Scientist: The target is a DUF1080 domain-containing protein from Acidobacteriaceae: MEADAQRAGQTIPGEDWVQLFNGKDLSGWTPVGAESWSVESDGVLHGKGLTKAYGYLETNRDYKDFQLSLRFKCVGDGNSGVFFHTAFKPNSVDTTQGMQFEIDCTMMHHTAGVYAEDGRGWVVWPAPENEGVVRRGDWNDYFLEVVGNRYRSRLNGVQMVDYTDPKPGAPDGRIALQLHAGGEGNMQFKDIWIRDLSK

The starting nanobody, numbered sequentially, is: QVQLVESGGGLVQPGGSLRLSCAASGITFYIDEMGWYRQAPGKQRELVARSNRNARTFYADSVKGRFTISRDNDKSTVYLQMNSLKPEDTAVYYCNIIVFNYWGGEEVESWGQGTQVTVSS

Predicted complex (target, then binder):
Amino acid sequence: MEADAQRAGQTIPGEDWVQLFNGKDLSGWTPVGAESWSVESDGVLHGKGLTKAYGYLETNRDYKDFQLSLRFKCVGDGNSGVFFHTAFKPNSVDTTQGMQFEIDCTMMHHTAGVYAEDGRGWVVWPAPENEGVVRRGDWNDYFLEVVGNRYRSRLNGVQMVDYTDPKPGAPDGRIALQLHAGGEGNMQFKDIWIRDLSK
Amino acid sequence: QVQLVESGGGLVQPGGSLRLSCAASGITFYIDEMGWYRQAPGKQRELVARSNRNARTFYADSVKGRFTISRDNDKSTVYLQMNSLKPEDTAVYYCNIIVFNYWGGEEVESWGQGTQVTVSS
Repeated sequence: MEADAQRAGQTIPGEDWVQLFNGKDLSGWTPVGAESWSVESDGVLHGKGLTKAYGYLETNRDYKDFQLSLRFKCVGDGNSGVFFHTAFKPNSVDTTQGMQFEIDCTMMHHTAGVYAEDGRGWVVWPAPENEGVVRRGDWNDYFLEVVGNRYRSRLNGVQMVDYTDPKPGAPDGRIALQLHAGGEGNMQFKDIWIRDLSK
Repeated sequence: QVQLVESGGGLVQPGGSLRLSCAASGITFYIDEMGWYRQAPGKQRELVARSNRNARTFYADSVKGRFTISRDNDKSTVYLQMNSLKPEDTAVYYCNIIVFNYWGGEEVESWGQGTQVTVSS
């Protein structure tokens, strides 16, 4: 708890961070699509594309306002992301709502920016000088905050975006990790903690 | 650089079906956004169907339930399945693809030359 709060660059009195990923299995999560999600013996969550379609791992409950701390590693040059306020059509990788904090392993494709699933597409990109903050082939420290219509991201200690959405979509929904279709997904995640701010 | 070639248009009776294809070449990364637009004589070009970078689809109200957009990333090909065609669907159909230009940090938009679809009895 303390290490995770300090890793995220926060000290929170009365610590209420909880493990969103237990490091042992997929309890609390549901795969969406046909791609592989597994937990390695060392506690690493591994998303691996077995097909060329999209795949997701979504939380089993909705979140509204939250802070999310996680580590991710780009094993390959694929694309991924942390979706929030998300919902999927039944038995489908098609979303019906949601926003995304980007993860791109090619190093210059707007990691930590926000993409809107409502047709607007990109609503904010990180500053050009921060496009290279993402570490290829190594662990990245990712801190995300969603409070009402304000979306904030930090990557490896650097403030990436701070966006106030003038026309926010759904106010809650699932959190999901993505394996993008276009470049065989191969993503690792660990140390996923959440602080629910909507209590 | 990116070149788009549409095919699959033609003359069809009302109630018929057509499948448009858009073959893309010169793509070095995945397709960010893809879409089909159409333009009838004397009218403005209008959106028919669009798929965003996460494969979420959007359709014009006039084609919902009849048309389906899809992609085959292995073949760099974008499709439009058109069922239950009506005379008002008559138009030139244009493929539109947005591909992210990694080195410039910008999206590059490309349009095909169009394929004619004519629905008449």

Colleague: Every structure and binding outcome here is computed, not measured.

Scientist: What does R56Q+Y102M do to the nanobody?

Colleague: In CDR2, Arg56 hydrogen-bonds to the backbone of target Thr96 and Glu117; in CDR3, Tyr102 lies against target Met107 and Met108. The mutant is expected to be a much weaker binder, with no reliable placement. Losing a positive charge near target Glu117 may contribute.

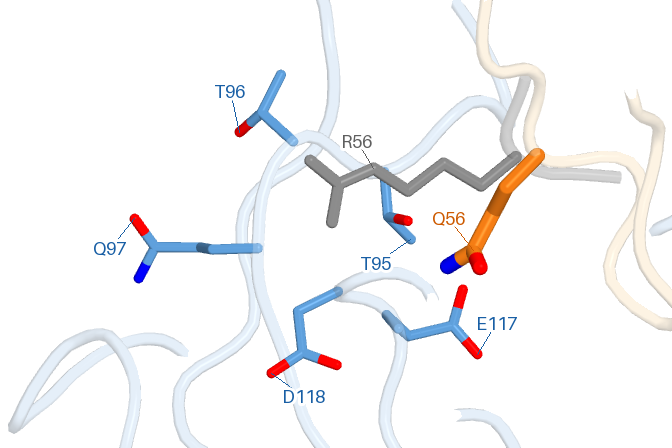
R56Q overlaid on the earlier pose near target Thr96 and Glu117, with the old side chain gray, the new orange and target residues blue. Throughout, dashed lines are the polar contacts of just the one model drawn; a bond that most other predictions lack is treated as absent in the text.

Scientist: And Y30W+N52Q+R53Y+N54S?

Colleague: Tyr30, in CDR1, touches target Gly182. In CDR2, Asn52 and Asn54 hydrogen-bond to target Glu117, and Arg53 forms a salt bridge with target Glu102. We expect a far weaker binder. No clear pose emerges, plausibly because this polar network is disrupted.

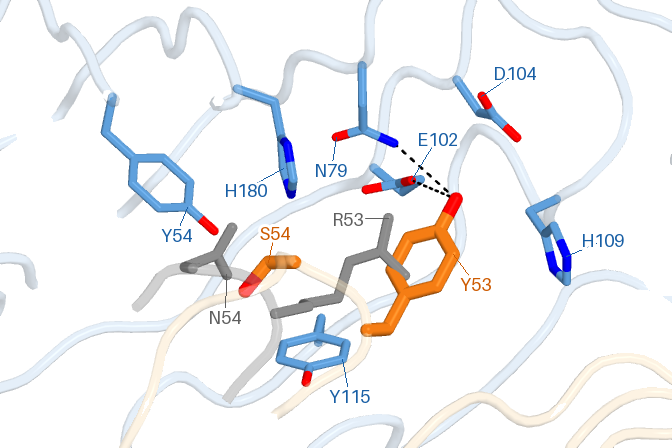
R53Y+N54S near target Glu102 and Tyr115.

Scientist: What about Y30D+D32G+R56Y+G105P?

Colleague: Besides Tyr30 and Arg56, this replaces Asp32, which lacks steady contacts, and CDR3's Gly105, which grazes target His110 and Trp125. The expectation is a much weaker binder, without a dependable pose. Charge loss at 56 is a suspect, though proline could also distort CDR3.

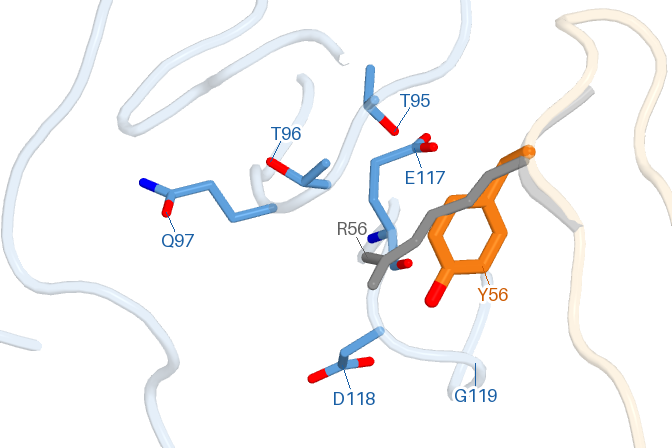
R56Y overlaid on the earlier pose near target Thr96 and Glu117.

Scientist: How does R56S+Y102P fare?

Colleague: It replaces Arg56, beside target Glu117, and Tyr102, on the target's methionine pair. It is expected to be a far weaker binder. Its placement is uncertain, but serine probably cannot reach the backbone that arginine bonds to.

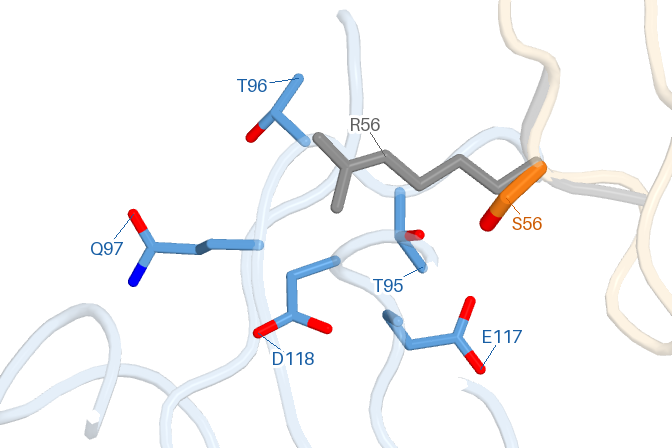
R56S overlaid on the earlier pose near target Thr96 and Glu117.

Scientist: And D32T+E33D+R56W+Y102W?

Colleague: Alongside Asp32, Arg56 and Tyr102, this changes Glu33, which hydrogen-bonds to target Tyr115. A much weaker binder is expected, with no convincing pose. Aspartate may fall short of that tyrosine, and tryptophan offers bulk without charge.

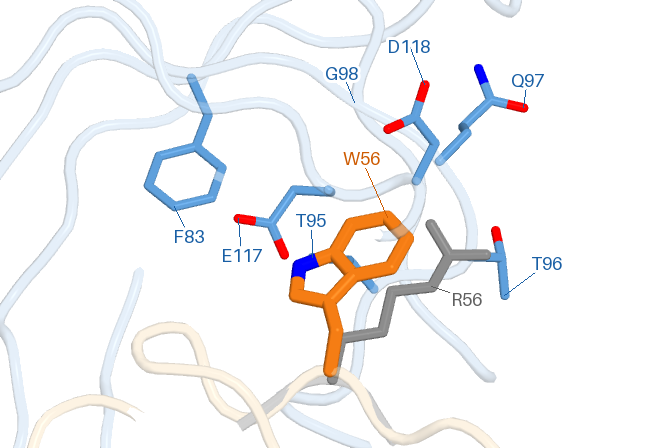
R56W overlaid on the earlier pose near target Thr96 and Glu117.

Scientist: What happens with D32F+R53P+N54L+F58T?

Colleague: Asp32 changes with three CDR2 residues: Arg53 pairs with target Glu102, Asn54 bonds to target Gln100, Glu117 and Gln178, and Phe58 covers target Asp118 and Gly119. This is expected to be a far weaker binder. It finds no clear pose, perhaps because proline and leucine cannot supply those polar bonds.

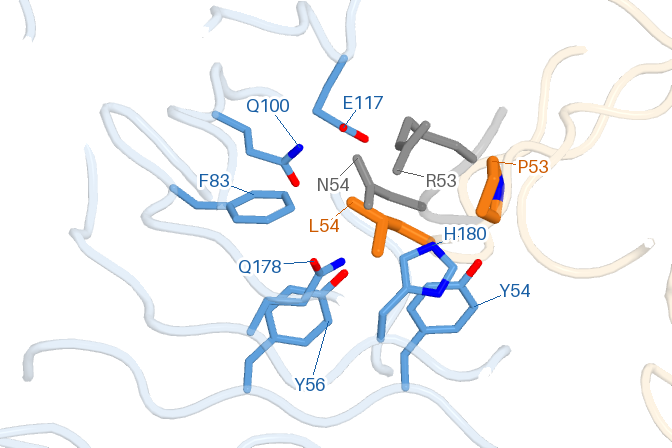
N54L+R53P overlaid on the earlier pose near target Gln100, Glu117 and Gln178.

Scientist: And R53M+A55G+Y102R+G105Y?

Colleague: Arg53 holds the salt bridge, Ala55 rests on target Tyr54, Tyr102 meets the target methionines, and Gly105 skims target Trp125. We expect a much weaker binder, lacking a trustworthy pose. Methionine cannot pair with target Glu102, though four simultaneous substitutions obscure the cause.

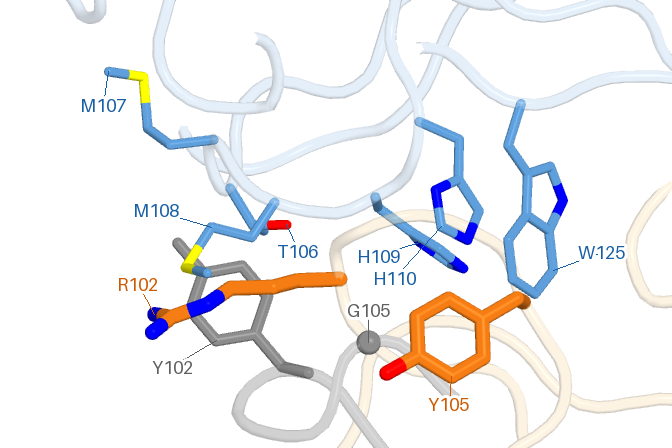
G105Y+Y102R overlaid on the earlier pose near target Met108, His110 and Trp125.

Scientist: What about R56K+G105Y?

Colleague: Arg56 bonds to the target backbone, while Gly105 hardly reaches target His110 and Trp125. The mutant is expected to be a much stronger binder and becomes the working design. Lys56 keeps the charge and the backbone bond to target Glu117. Tyr105 nestles against target His110, Trp125, Pro128 and Glu131, hydrogen-bonding to Glu131 and the Pro126 backbone. The binder's Phe100 also gains target Trp125. Filling this patch probably helps, though neither substitution is tested alone.

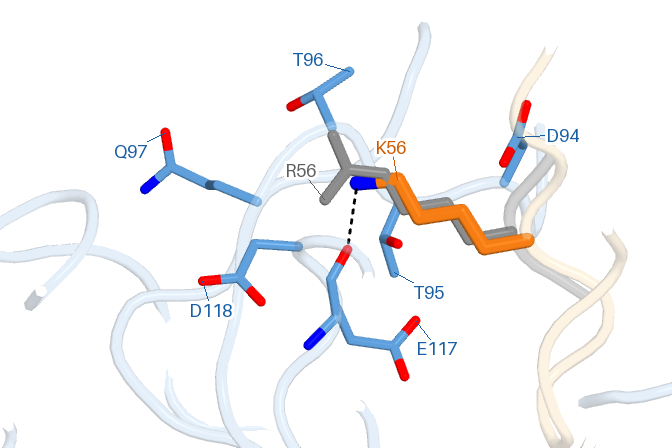
R56K near target Thr96 and Glu117.

Scientist: From there, what does F29S+Y30R+R53K+G104I do?

Colleague: Tyr30 now lies against target Asn79, and Arg53 pairs with target Glu102; Phe29 and Gly104 have no steady contacts. A stronger binder is expected, so this becomes the working design. Arg30 adds a salt bridge to target Asp104 and a hydrogen bond to Thr106. Lys53 keeps arginine's contacts and adds a bond to target Gln100. Ser29 and Ile104 make no lasting contact, so the gain may come from basic side chains meeting acidic ones.

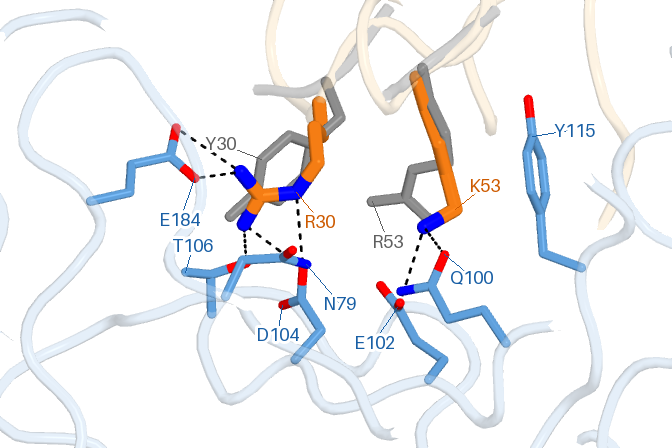
R53K+Y30R near target Gln100, Glu102, Asp104 and Thr106.

Scientist: And D32N+Y105Q?

Colleague: Asp32 brushes target His109, Tyr115 and Trp122, while Tyr105 fills the patch around target Trp125. This one is expected to be a weaker binder. Asn32 only grazes target Trp122, Gln105 only grazes target Glu131, and Phe100 loses target Trp125. Glutamine probably cannot replace the ring's broad surface.

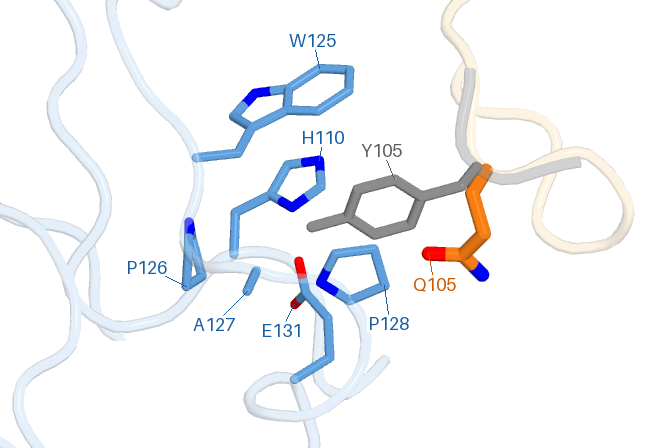
Y105Q near target His110, Trp125 and Glu131.

Scientist: How about D32F+Y102H?

Colleague: Asp32 is peripheral, and Tyr102 rests on target Met107. Binding is expected to be about unchanged, so the working design stays. Phe32 makes no steady contact, and His102 sits on target Met108. Arg30 loses its salt bridge, while Ser29 gains target His109 and Ile31 gains target Asn79 and His180, perhaps compensating.

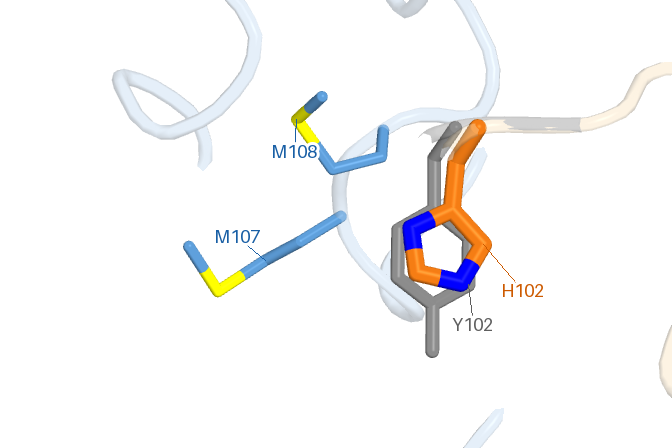
Y102H near target Met107 and Met108.

Scientist: And N52E+F100I?

Colleague: Asn52 bonds to target Glu117, and Phe100 lies against target His109, His110 and Trp125. We expect a far weaker binder, with no settled pose. Glu52 may repel target Glu117, and isoleucine lacks a flat face for those rings.

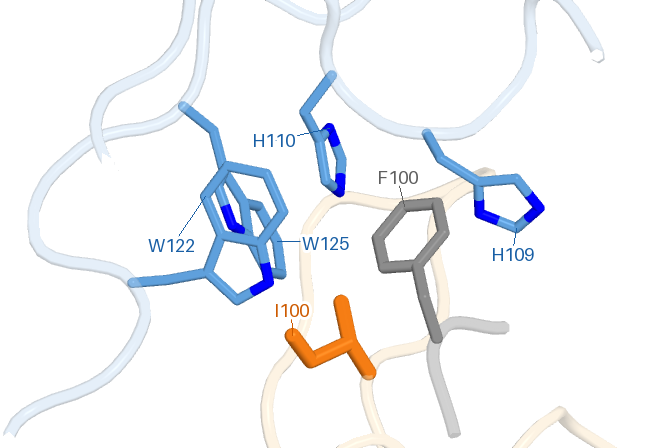
F100I near target His109, His110 and Trp125.

Scientist: What does K53G+Y102V do?

Colleague: Lys53 links target Gln100 and Glu102 while lying along Tyr115 and Trp122; Tyr102 touches target Met107. The mutant is expected to be a much weaker binder and cannot be placed reliably. Since position 102 accepts histidine, losing lysine's charge and length seems the likelier cause.

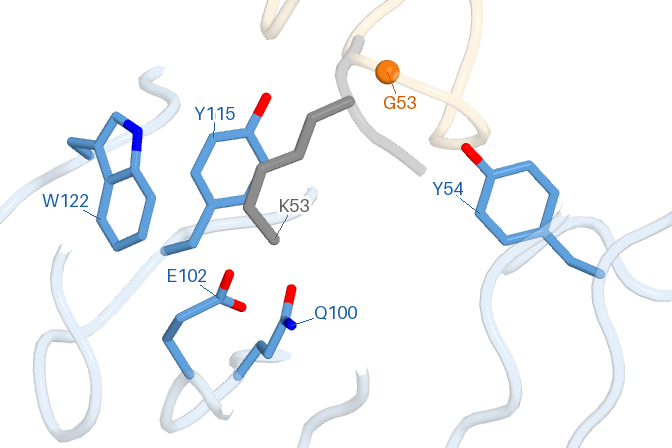
K53G overlaid on the earlier pose near target Glu102, Tyr115 and Trp122.

Scientist: And E33F+F100M+Y102V+Y105I?

Colleague: Glu33 bonds to target Tyr115, and the three CDR3 rings cover target Met107, His110 and Trp125. A far weaker binder is expected, without a credible pose. Hydrophobicity alone may not replace their shape and hydrogen bonds.

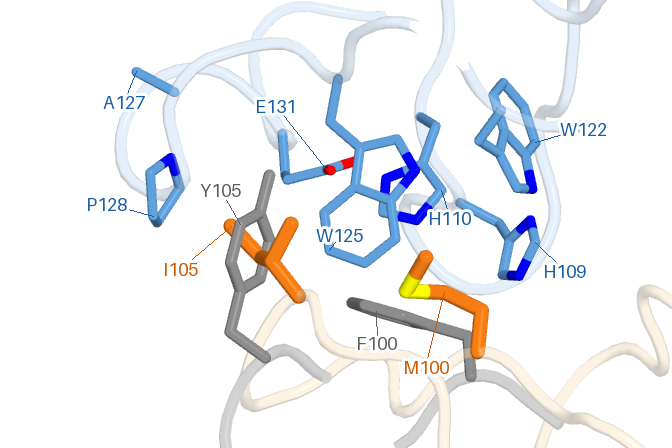
Y105I+F100M overlaid on the earlier pose near target His110, Trp125 and Glu131.

Scientist: What about K53E+F58L+Y102L+Y105L?

Colleague: Lys53 pairs with target Glu102, while Phe58, Tyr102 and Tyr105 contact target Asp118, Met107 and Trp125, respectively. The expectation is a much weaker binder, with uncertain placement. Glu53 would face another acid, and three rings disappear at once.

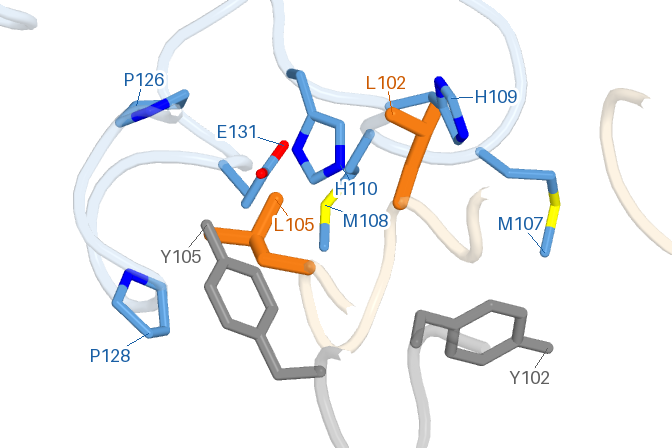
Y105L+Y102L overlaid on the earlier pose near target Met107, His110 and Glu131.

Scientist: And A55G+T57P+V99F+Y102R?

Colleague: Ala55 rests on target Tyr54, Thr57 grazes target Asp94, Val99 has no steady contact, and Tyr102 touches target Met107. This is expected to be a stronger binder and becomes the working design. Arg102 lies on target Met108, while Gly55, Pro57 and Phe99 contribute little or no contact. Arg30 gains a bond to the target Asp77 backbone and Asp32 one to target Trp122, though some packing elsewhere is lost. The contacts do not clearly explain the gain.

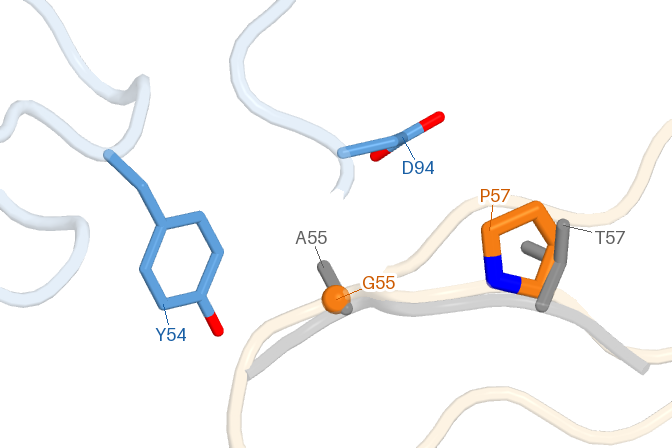
A55G+T57P near target Tyr54 and Asp94.

Scientist: How does K53A+N54G+K56S+E106D fare?

Colleague: Lys53, Asn54 and Lys56 bond to the target around Glu102 and Glu117; Glu106 just brushes target Trp125. We expect a far weaker binder, with no reliable pose. The shortened CDR2 side chains probably cannot sustain that network.

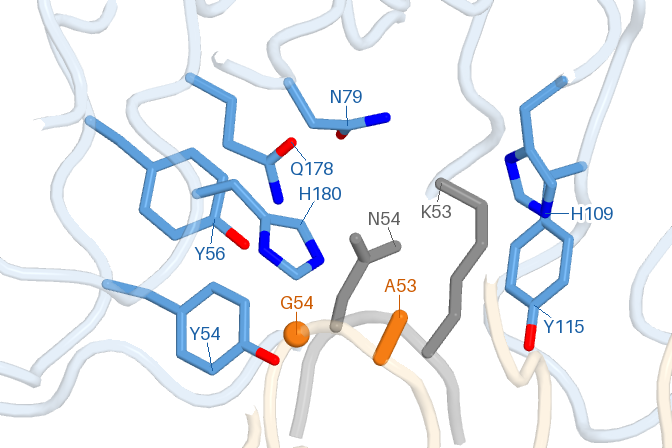
K53A+N54G overlaid on the earlier pose near target Tyr115 and Gln178.

Scientist: Which design comes out best?

Colleague: The one carrying F29S+Y30R+R53K+A55G+R56K+T57P+V99F+Y102R+G104I+G105Y. It has a confidently modelled interface and is expected to be a much stronger binder than the start.

Its sequence is: QVQLVESGGGLVQPGGSLRLSCAASGITSRIDEMGWYRQAPGKQRELVARSNKNGKPFYADSVKGRFTISRDNDKSTVYLQMNSLKPEDTAVYYCNIIFFNRWIYEEVESWGQGTQVTVSS

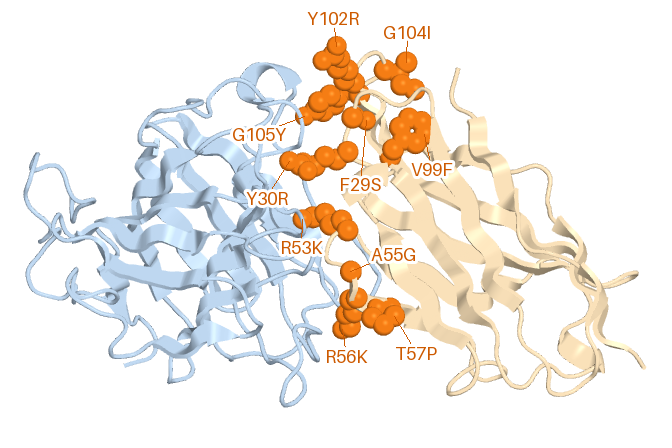
The final complex, with the target pale blue, the binder pale orange and side chains differing from the start as orange spheres.

Scientist: What does this target want from a binder?

Colleague: The predictions favor long, positive side chains facing its acidic surface: Lys53 at target Glu102, Lys56 beside target Glu117, and Arg30 at target Asp104. They favor keeping the binder's Glu33, Asn52 and Asn54 as hydrogen-bonding partners for target Tyr115, Glu117, Gln100 and Gln178. Aromatic rings suit Phe58, over target Asp118 and Gly119, and Phe100 and Tyr105, against target His110 and Trp125. Binder positions 32 and 102 look more tolerant.

The predictions argue against uncharged residues at 53 or 56, acids at 52 or 53, and nonaromatic residues at 100 or 105. Every mutant combines substitutions, so these preferences remain inferences.